Mutating a helical minibinder against the regulator AlsR

The binder covered a patch on AlsR, an HTH-type transcriptional regulator from Lactobacillaceae, where a helix rich in lysine and arginine lay near a loop bearing proline and histidine and an acidic stretch surrounding an isoleucine. All structures and binding effects described here were computed, and would need experiments to confirm them.

Target sequence: MNIEYLKLFINLSETLSFSQTAKNLHLTQPAVTHAINKLEQELGFKLFNRTKRKVSLTRAGQFLCNNIPSLLLKLDLVIGGARAVEEKDFSSLLIGYTNTYYEIRRFPIVIKEFNKLYPNSRLYLENFDHNILKQHLVSQQCDVIFPMQDSIIDSEDIQFIPLITGQFACITPANNPLAQHKALSIADLQHETIILFNANICPPRQFKLQQRIKKACPDANYLYTDSVSLSHTLVQGGLGIAIMVNLASVKDSSEFKVVPLNYPHQAPYVYGIAFLKNNHNPALKPFINCVKKYFVAEP

Starting binder sequence: GLKELIEKLLELVQKYDRLWDNGADDDELQEAYEEVNEKFDEILEKYGNSRPDVKKAMKRYFEMFRGQYHDPVIKQVKKFIKQV

Structure prediction before any mutation:
């Protein structure tokens, strides 16, 4: 697979003109045609329809066009990380997280402040499903992760520093009658369509709460998602209400209401930063200090 | 003795965990929760002052139980029974 041919494909998918792509990339039109033909031959299917005077994407071409750019960006990030490890004047820190809305709001601030204080260090952030987050720490593919405490509480080789606490809540459209409640019980969900997470992204407490909800609300309808953002999309689209810890969710707005969920013996749900006790990465301690200062403080 | 009390604690935590997973009503779950709390208190009252290792372990397990970390509590209590 030729990376340059994939980049050329992306340009042509935007221009739908071989001559314009040739001009854009400082190539001859025969060179552009050759690159696309070679790519299609290697793939075993066409990416473009080339009838008469019209160039358009095939269905397969559209699928690749929608998906290849993100893969190329990830590849560049990995190569950049490898280059940083090779260069002796930089230390790098590999960070794993799960892309909650709290993280989306706070990591940019932490990154900005860390880069000011430590301009010769690099932060590499990657999100993972919850079920593999700990594995990336244990295998040292990440220097540090941001887990819910329950996922690592029984690991003797991992140090955990609590940062914030959350509670489970129901995420509902702001115009839903449930939004008028100060808090909801599990029984209040009995006749709703309830959006839950698939097991692969559930920390243990989320999974156990979901089991209890399903036992208590047998007449409810259930939808399952693999992401916080998809759950919010389905809620906003009116397909149901979602159950998650409030720190994972958007805040109250004209579109969403985050209503606390009451159930027996609930406790604060602890989120924090975790790393191997024997990690000697010199950027680790400075990063932890920066997180304590800038990640937790929310205006 | 101590071992028998800790074995009973394990039974009570496991009972609560099963009631939770099976969707037991709030009154039944509350009763089981109170039994666990009372057993932690009993062990600490009887052995907490004379056995620092017991005091430390029970306070940790109690905090984990109240934090709803059921499986870790069960695992840790099983391990502690072998040490006693």
């Amino acid at each position: 697979m030729n990376i340059e041919y994939l980049k050329l494909f992306i340009n042509l998918s935007e221009t739908l003109s071989f001559s314009q792509t040739a001009k854009n990339l400082h190539l001859t039109q025969p060179a552009v045609t050759h690159a696309i033909n070679k790519l299609e031959q290697e793939l075993g299917f066409k990416l473009f329809n080339r009838t008469k005077r019209k160039v358009s994407l095939t269905r397969a071409g559209q699928f690749l066009c929608n998906n290849i750019p993100s893969l190329l960006l990830k590849l560049d990030l990995v190569i950049g990380g490898a280059r940083a490890v090779e260069e002796k004047d930089f230390s790098s820190l590999l960070i794993g997280y799960t892309n909650t809305y709290y993280e989306i709001r706070r990591f940019p601030i932490v990154i900005k402040e860390f880069n000011k204080l430590y301009p010769n260090s690099r932060l590499y952030l990657e999100n993972f499903d919850h079920n593999i987050l700990k594995q990336h720490l244990v295998s040292q593919q990440c220097d540090v992760i941001f887990p819910m405490q329950d996922s690592i509480i029984d690991s003797e080789d991992i140090q955990f520093i609590p940062l914030i606490t959350g509670q489970f809540a129901c995420i509902t459209p702001a115009n839903n009658p449930l939004a008028q409640h100060k808090a909801l019980s599990i029984a209040d969900l009995q006749h709703e369509t309830i959006i839950l997470f698939n097991a692969n992204i559930c920390p243990p407490r989320q999974f156990k709460l979901q089991q209890r909800i399903k036992k208590a609300c047998p007449d409810a309808n259930y939808l399952y998602t693999d992401s916080v953002s998809l759950s919010h999309t389905l809620v906003q689209g009116g397909l149901g209400i979602a159950i998650m810890v409030n720190l994972a969710s958007v805040k109250d707005s004209s579109e969403f209401k985050v209503v606390p969920l009451n159930y027996p013996h609930q406790a604060p749900y602890v989120y924090g930063i975790a790393f191997l006790k024997n990690n000697h990465n010199p950027a680790l301690k400075p990063f932890i200090n920066c997180v304590k200062k800038y990640f937790v403080a929310e205006p | 003795g101590l071992k028998e009390l800790i074995e009973k604690l394990l039974e009570l935590v496991q009972k609560y965990d099963r009631l939770w997973d099976n969707g037991a009503d709030d009154d039944e779950l509350q009763e089981a929760y109170e039994e666990v709390n009372e057993k932690f208190d009993e062990i600490l009252e009887k052995y907490g002052n004379s056995r620092p290792d017991v005091k430390k372990a029970m306070k940790r397990y109690f905090e984990m139980f109240r934090g709803q970390y059921h499986d870790p509590v069960i695992k840790q209590v099983k391990k502690f029974i072998k040490q006693v």

The binder had 84 residues in four helices, so every residue numbered above 84 belongs to the target. Each trial began from the best design so far.

Trial 1. In terms of binding the target, glutamine in place of Leu29 made the binder far inferior to the starting design, by prediction. The leucine, on helix 2, had rested against the target's Pro264 and His265. The variant could not be placed reliably, plausibly because a polar amide was a poor partner for those rings.

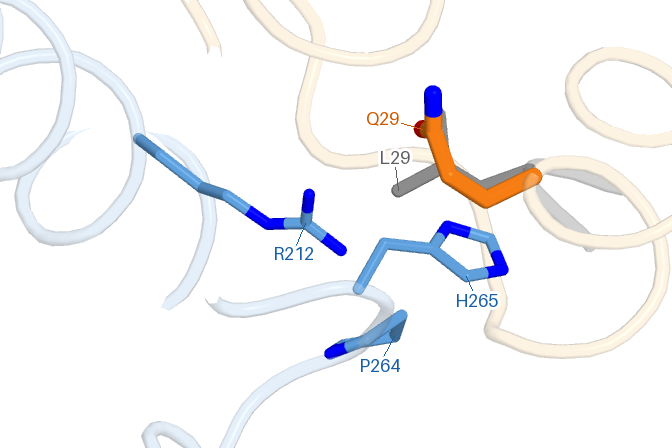
Glutamine in place of Leu29 near target Arg212, Pro264 and His265, with the old side chain gray, the new one orange and target residues blue. These views use one predicted model apiece and draw its polar contacts as dashes; the text follows the consensus of the predictions, so the two can differ.

Trial 2. The variant with isoleucine in place of Gly67 showed a large loss in predicted affinity. The backbone of this glycine, at the end of helix 3, had hydrogen-bonded to the target's Arg205. No convincing complex emerged with isoleucine, whose branched bulk may not have fitted so close to the target.

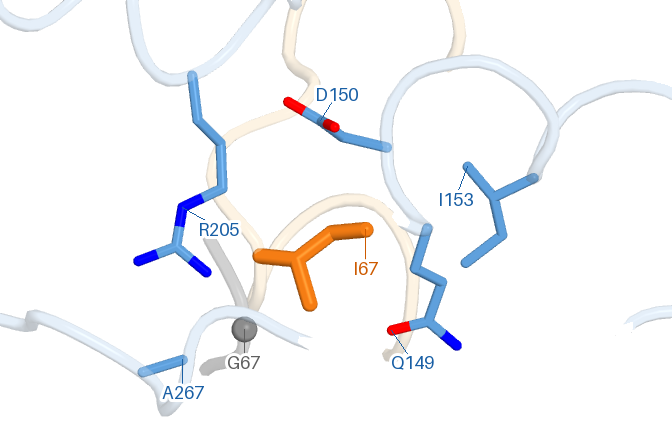
Isoleucine in place of Gly67, with target Ile153, Arg205 and Ala267.

Trial 3. Given phenylalanine in place of Arg66, the variant was expected to fall short of the starting design. The arginine, on helix 3, had only grazed the target's His265 and Ala267. The new ring settled against Ala267, but the binder's Gln68 lost its packing against Arg205, apparently a poor exchange.

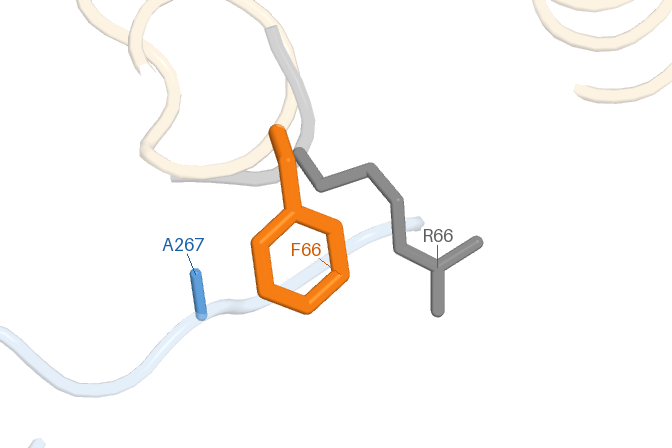
Phenylalanine in place of Arg66, beside target Ala267.

Trial 4. Aspartate in place of Gln30 made the binder superior to the starting design in modelled binding, and was carried forward. Both side chains hydrogen-bonded from helix 2 to the target's His265, and the binder's Gln68 now also met Gln266. A carboxylate may have been the stronger acceptor for the histidine.

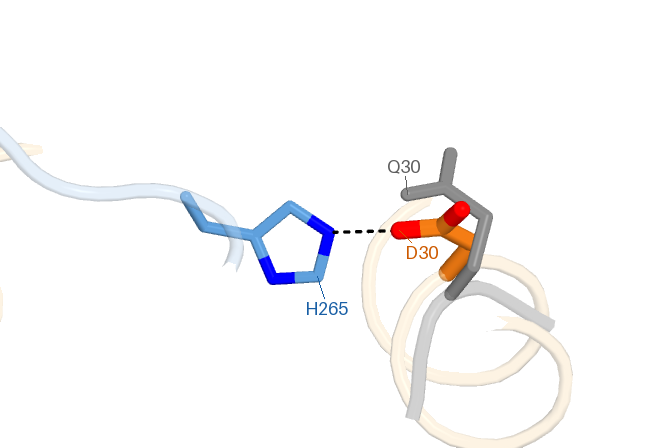
Aspartate in place of Gln30, beside target His265.

Trial 5. With alanine in place of Gly67 came a gain in computed affinity, and the mutation was kept. The backbone hydrogen bond to the target's Arg205 survived, while neighbouring Gln68 lost its own bond to that arginine and exchanged its contact with Gln266 for one with His265. Alanine favors a helix more than glycine does, and perhaps steadied this one without the bulk of isoleucine.

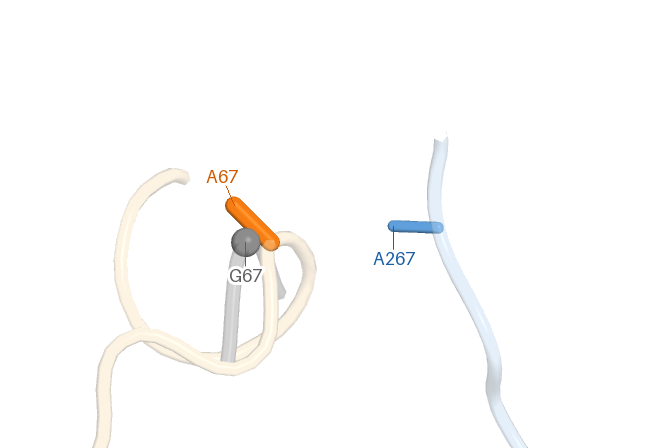
Alanine in place of Gly67, beside target Ala267.

Trial 6. Given alanine in place of Asp17, the variant was expected roughly to equal the best design so far, and was not adopted. Helix 1 lost a salt bridge to the target's Lys208, which alanine scarcely reached. The binder's His70 picked up a hydrogen bond to that lysine, possibly making up the difference.

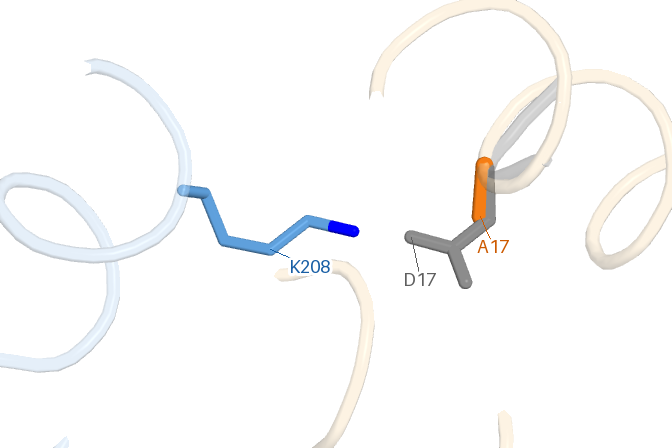
Alanine in place of Asp17, beside target Lys208.

Trial 7. Together, tyrosine in place of Asp17, tryptophan in place of Asn22 and tyrosine in place of Gln68 left predicted binding far inferior to that of the best design so far. Asp17 had paired with the target's Lys208, Asn22 had brushed Lys215, and Gln68 had lain against Arg205 and His265. The variant found no dependable binding position. Crowding by the rings was a reasonable suspicion, but no single mutation could be blamed.

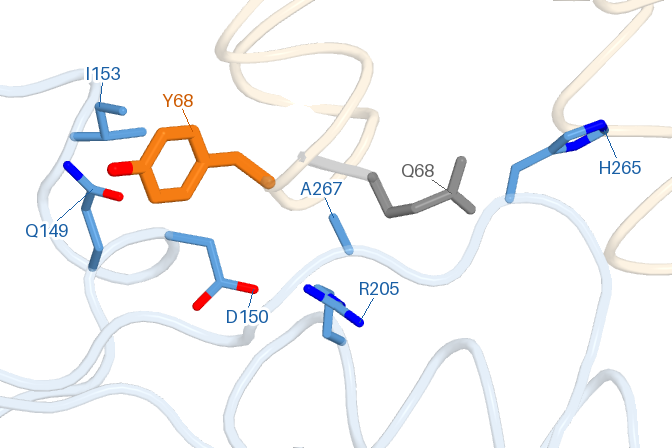
Tyrosine in place of Gln68, laid onto the earlier design's pose, with target Arg205, His265 and Ala267.

Trial 8. The variant with isoleucine in place of Asp21 registered a large loss in modelled affinity. A salt bridge from helix 1 to the target's Lys208 gave way to packing against Lys208 and Gln211. The binder also lost Trp20's hydrogen bond to the Lys208 backbone, and the hold of Ala24 and Asp26 on Arg212. New polar links, from Trp20 to Pro264, Asp71 to Lys208 and Gln76 to Asp154, apparently did not compensate.

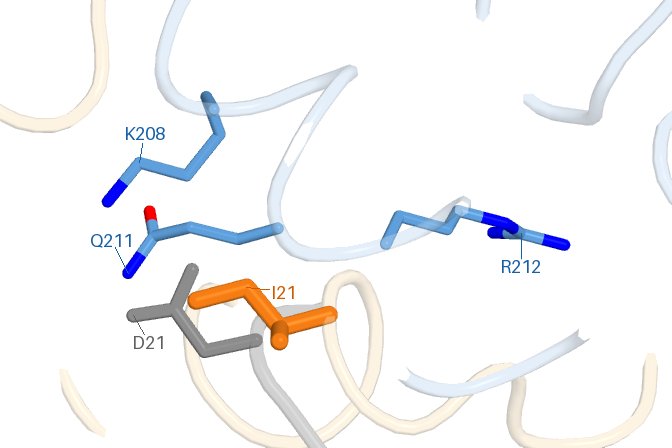
Isoleucine in place of Asp21, with target Lys208, Gln211 and Arg212.

Trial 9. With leucine in place of Asp26, binding was expected to fall far short of the best design so far. The aspartate had formed a salt bridge with the target's Arg212 and touched Pro264, whereas the variant gave no trustworthy complex. Losing the charge may have mattered, though aspartate near the start of a helix, here helix 2, can also stabilize the fold.

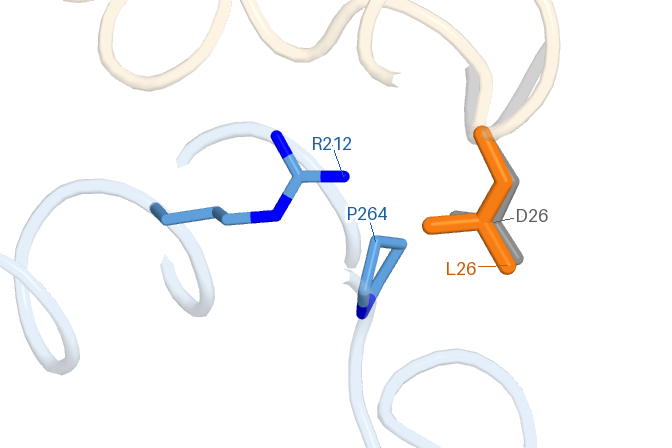
Leucine in place of Asp26, laid onto the earlier design's pose, with target Arg212 and Pro264.

Trial 10. Serine in place of Gln76 was predicted to make the binder superior to the best design so far, and was retained. The glutamine, on helix 4, had only skimmed the target's Asp154, and serine made no lasting contact with the target. The contacts did not explain this gain.

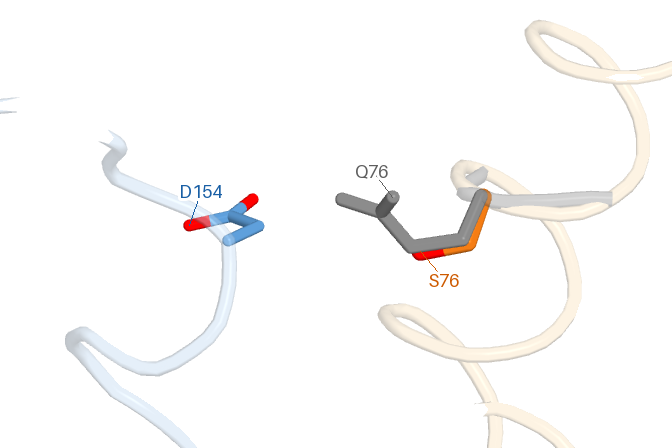
Serine in place of Gln76, with target Asp154.

Trial 11. The variant combining threonine in place of Asp21, alanine in place of Gly23 and alanine in place of Pro72 gained computed affinity, and all three were carried forward. Thr21 gave up the salt bridge to the target's Lys208 and leaned on Gln211. Ala23 nestled against Arg212 and Ala216 from a loop position that had hardly reached the target, while Ala72 largely surrendered the proline's contact with Ile153. The binder's Asp71 paired with Lys208, Lys75 packed against Asp154, and Trp20's hydrogen bond moved from the Lys208 backbone to that of Pro264. No mutation could be credited alone. Ala24 and Asp26 again lost their bonds to Arg212, so those losses were unlikely to explain trial 8 by themselves.

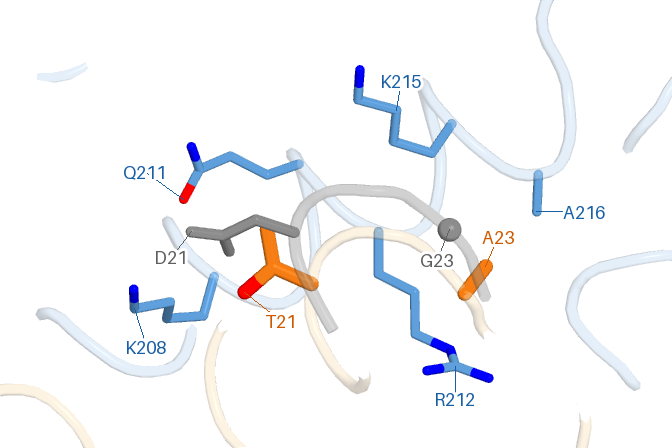
Threonine in place of Asp21 and alanine in place of Gly23, with target Lys208, Gln211, Arg212, Lys215 and Ala216.

Trial 12. Given phenylalanine in place of Asp26, the variant was expected to bind far less well than the best design so far. It could not be positioned with confidence, although the aspartate had by now lost its salt bridge and only grazed the target's Pro264. Taken with the leucine result, this suggested that Asp26 supported the binder's own structure, or that the site disfavored hydrophobic bulk.

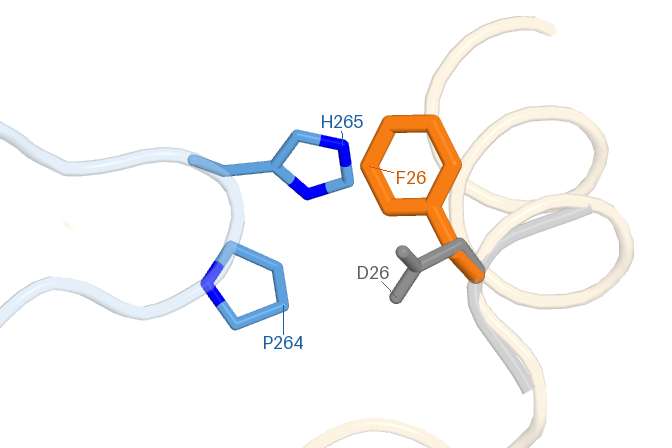
Phenylalanine in place of Asp26, laid onto the earlier design's pose, with target Pro264 and His265.

Trial 13. Alanine in place of Gln68 left predicted binding about on par with the best design so far, and glutamine stayed. This loop position still touched the target's Arg205 but no longer reached His265, so the outer part of the side chain seemed to contribute little.

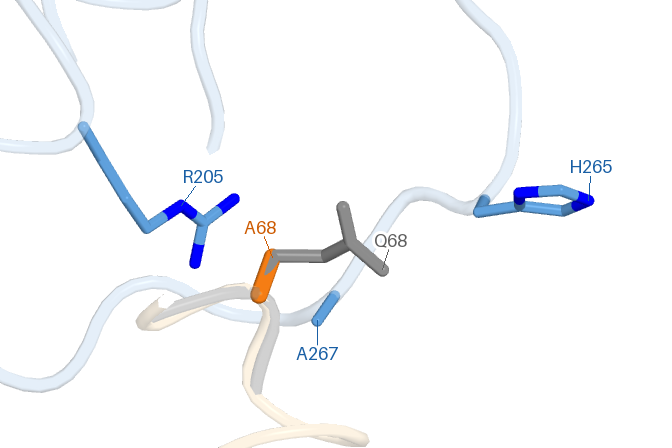
Alanine in place of Gln68, with target Arg205, His265 and Ala267.

Trial 14. The variant with phenylalanine in place of Trp20 showed essentially no change in modelled affinity, and was not kept. From helix 1, the smaller ring still lay against the target's Lys208, Arg212 and Tyr263, and the backbone bond to Arg212 held, but the Leu209 contact and the hydrogen bond to Pro264 disappeared. Nearby, the binder's Ala24 regained its bond to Arg212 as Ala23 lost its packing there. Aromatic packing probably mattered more than the indole's hydrogen bond.

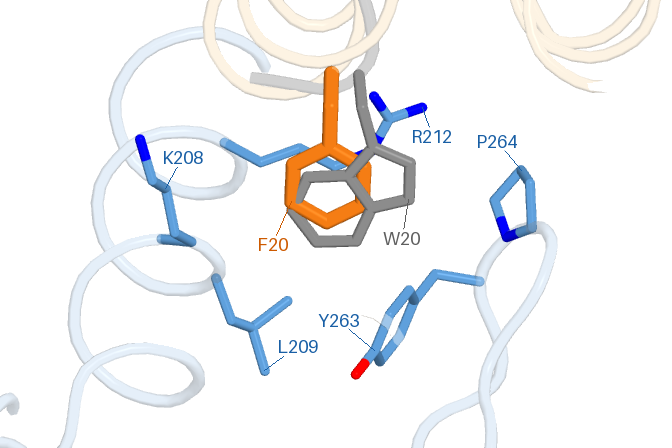
Phenylalanine in place of Trp20, with target Lys208, Leu209, Arg212, Tyr263 and Pro264.

The best design overall came from trial 11 and carried Thr21, Ala23, Asp30, Ala67, Ala72 and Ser76. It was predicted to bind far better than the starting design, with a confidently modelled interface.

Final binder sequence: GLKELIEKLLELVQKYDRLWTNAADDDELDEAYEEVNEKFDEILEKYGNSRPDVKKAMKRYFEMFRAQYHDAVIKSVKKFIKQV

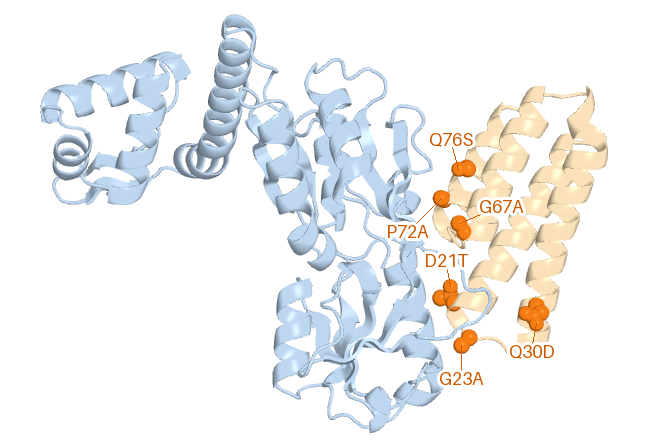
The final complex, with the target pale blue, the binder pale orange and the side chains that differ from the start as orange spheres.

Against the target's Pro264 and His265, the predictions favored hydrophobic leucine at binder position 29 and aspartate at 30, accompanied by the untested Tyr16 and Tyr33. Along the basic helix, they accepted either tryptophan or phenylalanine at 20, and favored small residues at 21, 23 and 72, tested only as a set. Asp17 and Asp71 paired with the target's Lys208, though Asp17 had seemed dispensable. Beside the target's Arg205, alanine suited position 67 best of the residues tried, while the untested Arg60, Met64, Tyr69 and Lys75 engaged the stretch from Gln149 to Asp154, and serine was preferred at 76. The predictions argued against glutamine at 29, isoleucine at 21 or 67, phenylalanine at 66, large hydrophobic replacements for Asp26, and aromatic rings introduced together at 17, 22 and 68.